Side-chain replacements in a minibinder against an archaeal DUF4258 protein

The target was a DUF4258 domain-containing protein from Archaea.

Target sequence: MEQFEEIRKIALELFERRKFTISKHANERMVERRISHSDIKLVLLYGSLYRQETDEYGDIRYTMRGWNQESRNIRIAFIVKNLLIIITVIREEEI

Starting binder sequence: QTLAERFEQLVKHFYEAIREDVREDAGGKLTEEEIEAEAARLTKKHPDDIYEIFMPAEYLQQLQ

Here is the predicted structure of the unmutated complex.
């Protein structure tokens, strides 16, 4: 929990400083699902850790969960390096 | 090679994240085999995407 909060602050700072990249896959999903950069920021600001996966070399992929302005839950999967790498944006099904 | 291993790990992170995306989008209507196949397809749909993300960061590290 405390470790994740430090990572969340770093990811948010990278996003706000425009030190991020969005994969072509994630861009396609965002267009399909009408998810914006503002929605990503809301998840970084107010979302919670959904999943954390550590690979064999110690690199960590994070998934955060939050909701967008349309009250839809979304998840973002990302890696934090010298920049924020957004791998995909997942839209959860409604009830 | 070390660079090749690091690249392959980034590809694996992409695949696993995209697999979760596919699984959620399927809403329980696909088998695990179908989910894995679609995730593999989507990961490879933009063959230069991961390379272009990987290369700039790695290139700068090699120069310094």
């Amino acid at each position: 929990m405390e470790q994740f909060e430090e990572i969340r602050k770093i990811a948010l700072e990278l996003f706000e400083r425009r030190k991020f990249t969005i994969s072509k896959h994630a861009n396609e999903r965002m267009v399909e699902r009408r998810i914006s950069h503002s929605d990503i920021k809301l998840v970084l600001l107010y979302g919670s850790l959904y999943r954390q996966e550590t690979d064999e070399y110690g690199d960590i992929r994070y998934t955060m969960r939050g909701w967008n302005q349309e009250s839809r839950n979304i998840r973002i999967a990302f890696i934090v390096k010298n920049l924020l790498i957004i791998i995909t944006v997942i839209r959860e099904e409604e009830i | 090679q070390t660079l090749a291993e690091r690249f392959e790990q980034l590809v694996k992170h992409f695949y696993e994240a995209i697999r979760e995306d596919v699984r959620e989008d399927a809403g329980g209507k696909l088998t695990e085999e179908e989910i894995e196949a679609e995730a593999a397809r989507l990961t490879k749909k933009h063959p230069d995407d991961i390379y272009e993300i990987f290369m700039p960061a790695e290139y700068l590290q090699q120069l310094q």

Every structure described here, and every gain, loss or lack of change in binding, was computed rather than measured.

Design 1. The replacement E16P was made in helix 1 of the starting binder, where E16 formed a salt bridge with target R61. Predicted binding was greatly reduced. Proline still touched R61 but could not pair with its charge, and, lacking a backbone amide hydrogen, it probably also disturbed the helix. Consistent with this, binder Q9 and H13 lost their packing against target D55, and binder F14 against target I85.

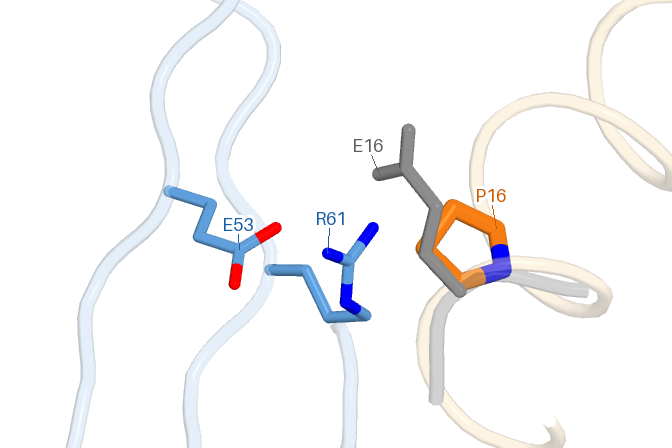
E16P near target E53 and R61, with the old side chain in gray, the new one in orange and target residues in blue. Dashes in these pictures mark polar contacts in a single prediction; only those that persist from model to model count as bonds in the text.

Design 2. L42F, in helix 2 of the starting binder, replaced a leucine that rested against target H25. The calculation disfavored it. The phenylalanine kept that contact and also reached target R29, while binder R6 gained a salt bridge to target D59 and binder F14 left target I85. These changes offered no clear explanation for the result.

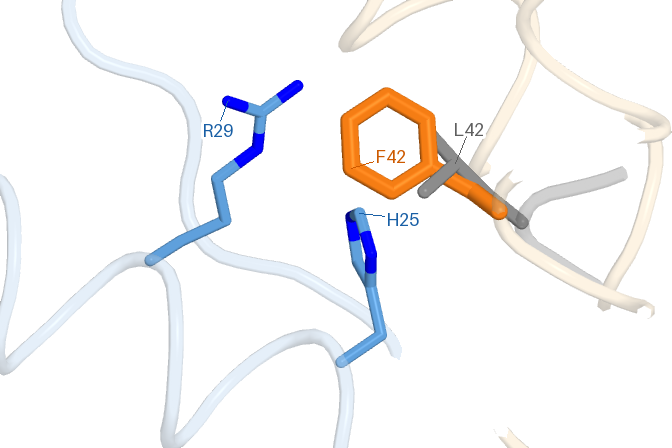
L42F beside target H25 and R29.

Design 3. Q9D and E24M were introduced together in helix 1. Binder Q9 had touched target D55 and Y57, while binder E24 had formed a salt bridge with target R75 and lain against target I90 and E92. Predicted binding was reduced relative to the start. The aspartate put negative charge near target D55 and D59, and the methionine preserved packing but gave up the salt bridge. Either could have been responsible.

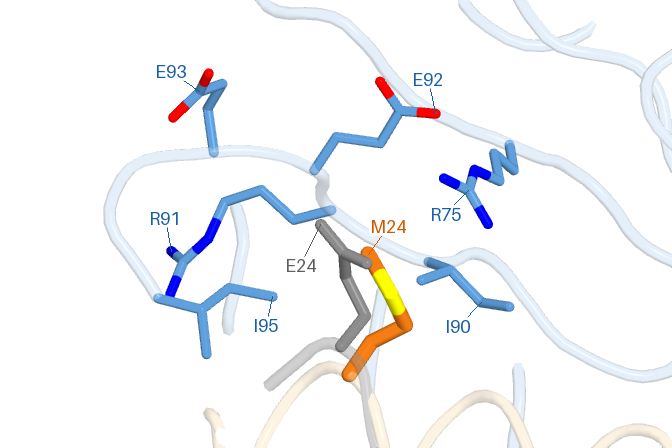
E24M with target R75, I90, E92 and their neighbors.

Design 4. Q9K and E24Q replaced the same binder residues, the glutamine next to target D55 and Y57 and the glutamate paired with target R75. This combination was also disfavored, leaving the starting binder as the current lead. The lysine touched only Y57 and found no acidic partner, and the new glutamine met target R75 and I90 without an ion pair. Loss of the R75 salt bridge was a plausible cause shared with design 3, although it was never tested alone.

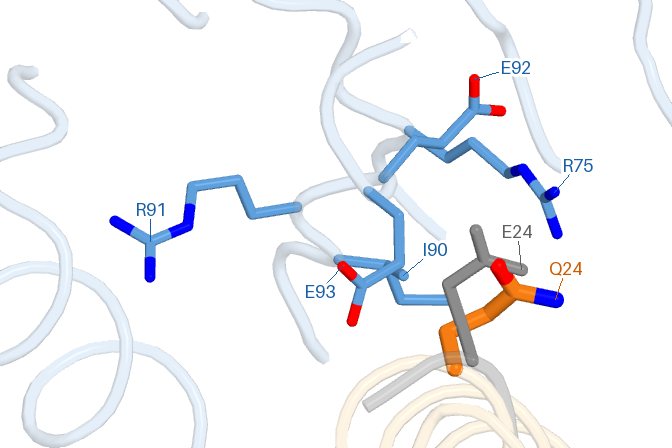
E24Q with target R75 and I90 through E93.

Design 5. A57I enlarged a helix 3 residue that had no persistent contact with the target. Predicted binding was improved, and this design became the current lead. The isoleucine lay against target K81 and I85, suggesting that a larger nonpolar side chain covered surface that alanine could not reach.

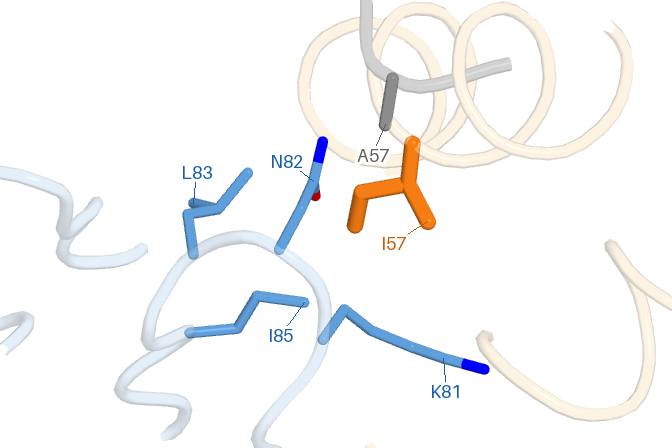
A57I beside target K81, N82, L83 and I85.

Design 6. D21I was made in helix 1 of the new lead. Binder D21 had hydrogen-bonded to target H25 and T88, formed salt bridges with target R29 and R33, and touched target I90. The calculation strongly disfavored the replacement. No reliable bound arrangement emerged, so new contacts could not be assigned. Isoleucine presumably left this polar, positively charged site without a suitable partner.

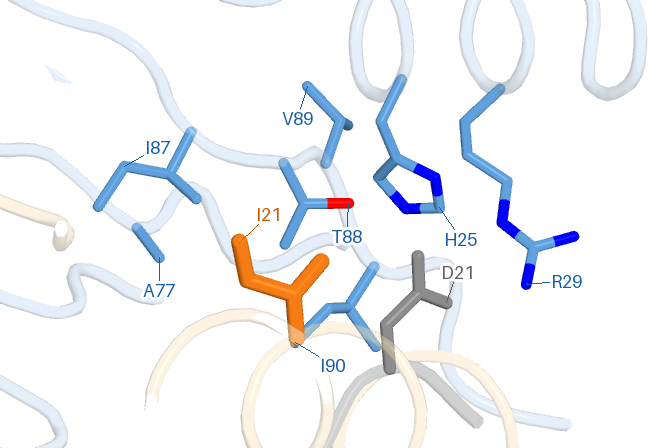
D21I overlaid on the earlier design's pose, among target residues including H25, R29, T88 and I90.

Design 7. E16P was next applied to the lead carrying A57I, in which the glutamate still paired with target R61. Predicted binding was again greatly reduced. Simple packing took the place of the salt bridge, and binder F14 parted from target I85. A new ion pair between binder D48 and target K24 apparently could not offset the lost charge and likely helix distortion.

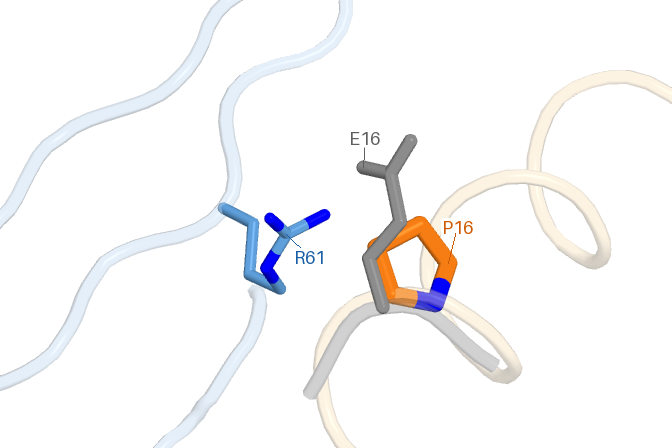
E16P next to target R61.

Design 8. E16P was combined with E20D, one turn along helix 1. The original glutamates had formed salt bridges with target R61 and R51, respectively. The pair was strongly disfavored relative to the current lead. The aspartate retained the R51 bridge, whereas proline merely touched R61. Because proline alone had been so costly, the result said little about E20D.

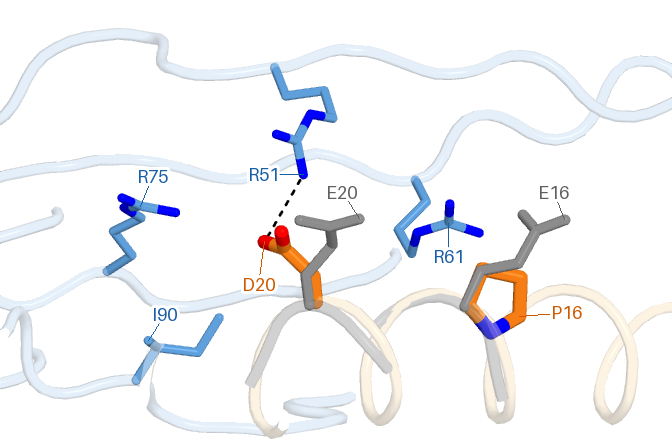
E20D and E16P with target R51, R61, R75 and I90.

Design 9. D25Y replaced a helix 1 aspartate that formed a salt bridge with target R33. A large reduction in predicted binding followed. The tyrosine found no lasting partner, and the binder shifted, its F14 and A17 losing contact with target I85 and I87, respectively. The ion pair may have helped position the helix, though the bulk of tyrosine could also have mattered.

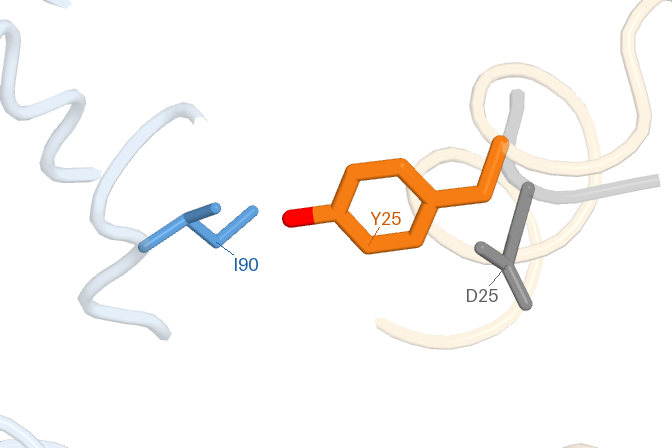
D25Y near target I90, with the old binder overlaid on the new pose.

Design 10. E8A in helix 1 was paired with E52R in helix 3. Binder E8 had made no consistent target contact, and binder E52 had only grazed target K24. Predicted binding was essentially unchanged, and the current lead was retained. The alanine stayed clear of the target, while the arginine hydrogen-bonded to target T21 without evident net benefit.

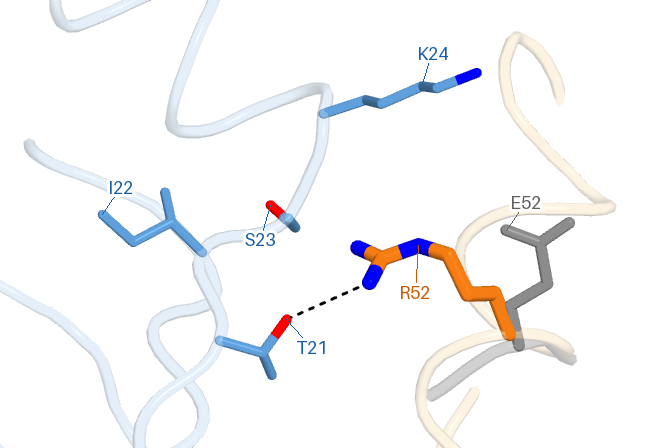
E52R beside target T21, I22, S23 and K24.

Design 11. E20D in helix 1 was combined with P56Q in helix 3. The glutamate had packed and formed a salt bridge with target R51, whereas the proline had no stable target contact. The calculation favored this design, which became the current lead. The aspartate kept the bridge despite lying near acidic target E53, the glutamine touched target L83, and binder L60 reached target N82. Removing proline may have let helix 3 settle against this target loop, but neither replacement was tested alone.

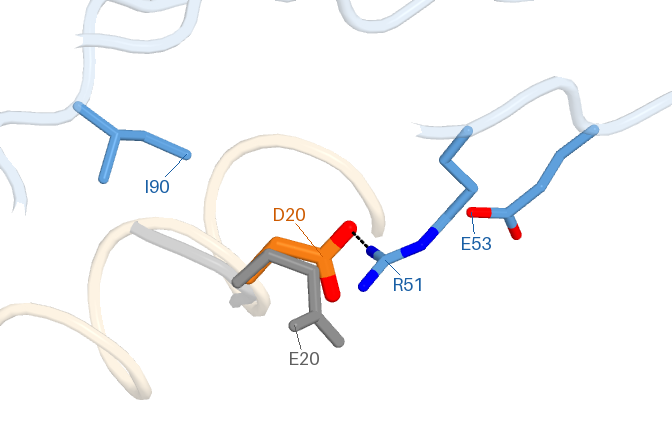
E20D with target R51, E53 and I90.

Design 12. E52R was made by itself in the new lead, where this helix 3 glutamate had no regular target partner. Predicted binding remained about the same, and the replacement was not kept. As in design 10, arginine hydrogen-bonded to target T21, a gain perhaps canceled by the cost of ordering a long, well-solvated side chain.

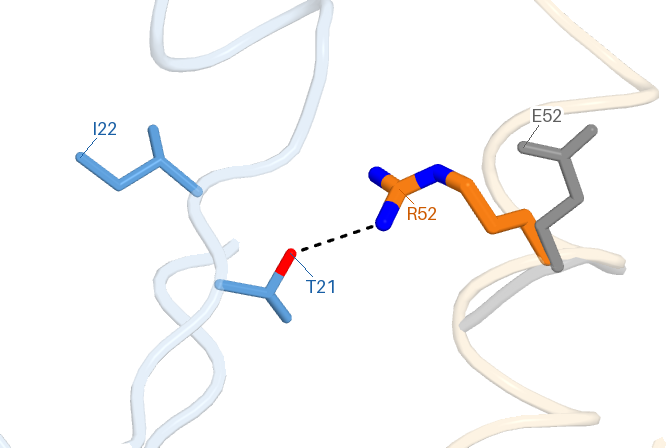
E52R near target T21 and I22.

Design 13. D21F replaced the helix 1 aspartate that engaged target H25, R29, R33, T88 and I90. Predicted binding was reduced. The ring lay against H25, R29 and I90, but the hydrogen bonds and salt bridges were gone. Although the penalty was smaller than for D21I in the earlier lead, both results suggested that nonpolar packing was a poor substitute for a carboxylate here.

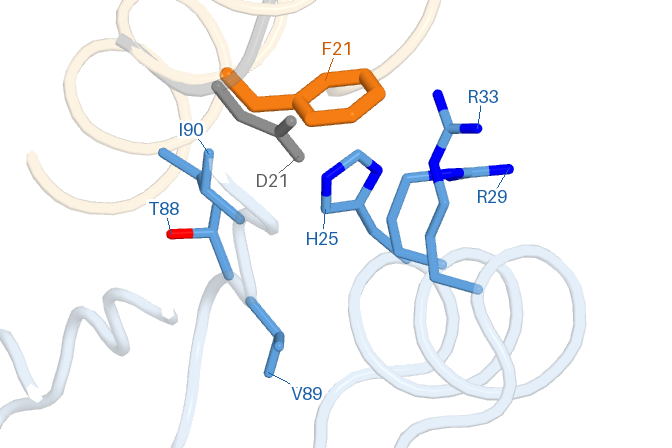
D21F among target H25, R29, R33, T88, V89 and I90.

Design 14. Q62A shortened a helix 3 residue with no sustained target contact. The calculation was essentially indifferent, and the current lead stood. Alanine likewise made no contact, as expected for a position outside the interface.

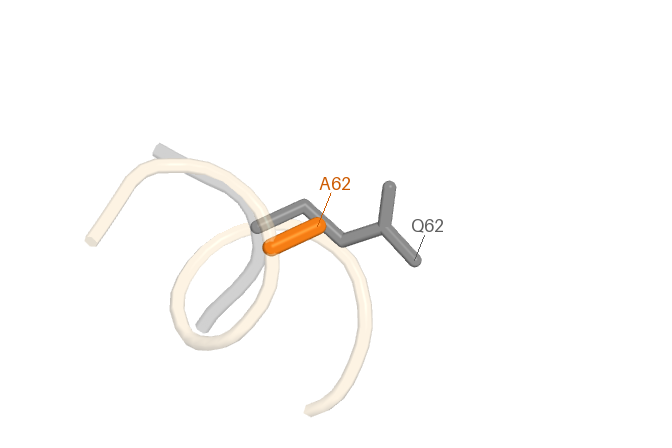
Q62A, with no target residue close enough to be drawn.

Design 15. I57V trimmed the helix 3 isoleucine that rested on target K81 and I85. Predicted binding was about unchanged, and isoleucine was retained. Valine no longer reached I85, but it still touched K81 and made a backbone hydrogen bond to target N82. Either branched nonpolar residue thus seemed sufficient to engage this loop.

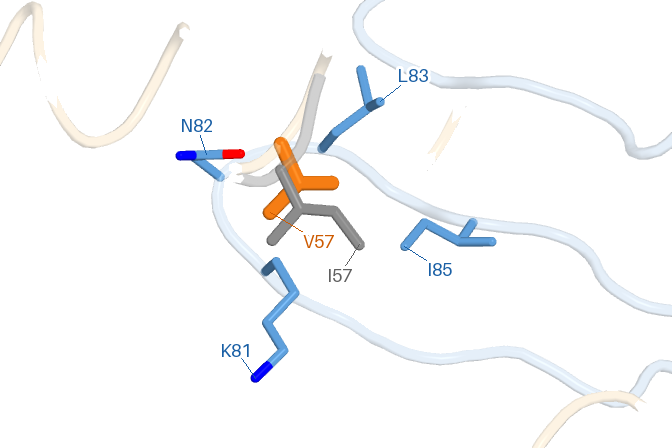
I57V beside target K81, N82, L83 and I85.

Design 16. H13Q replaced a helix 1 histidine that hydrogen-bonded to target D55 and R61 and packed against them and target I79. It left predicted binding largely unchanged and was not carried forward. Glutamine lost the packing but preserved the hydrogen bonds, implying that these may have been the more important feature.

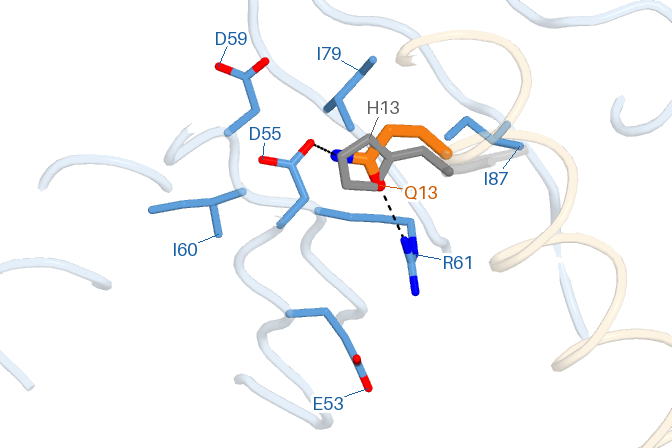
H13Q among target residues including D55, R61 and I79.

The best design overall was design 11, which carried E20D, P56Q and A57I. Its predicted binding was greatly improved over the start, and its interface was modeled with confidence.

Final binder sequence: QTLAERFEQLVKHFYEAIRDDVREDAGGKLTEEEIEAEAARLTKKHPDDIYEIFMQIEYLQQLQ

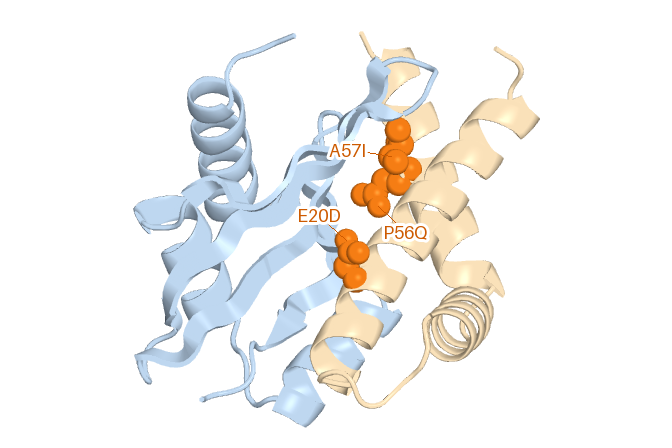
The final complex, with the target in pale blue, the binder in pale orange and side chains that differ from the start as orange spheres.

Taken together, the predictions favored an acidic face on binder helix 1 opposite the target's arginines. Aspartate was preferred at binder position 21, facing target H25, R29, R33 and T88, and at position 25, facing target R33. Binder E16 and E24 paired with target R61 and R75, although the value of their charges was not isolated, and either acid at binder position 20 reached target R51. Binder position 13 accepted histidine or glutamine as a hydrogen-bonding partner. Binder F14, A17 and I53 covered the nonpolar patch at target I85 and I87 but were not varied.

In binder helix 3, the predictions favored contact with the target segment from K81 to I85, through isoleucine or valine at position 57 and, in combination with E20D, glutamine at position 56. The replacements tried at binder positions 8, 52 and 62 made little difference. The calculation argued against proline at binder position 16, nonpolar or aromatic residues in place of D21 or D25, phenylalanine at position 42, and paired changes at positions 9 and 24 that removed the salt bridge to target R75.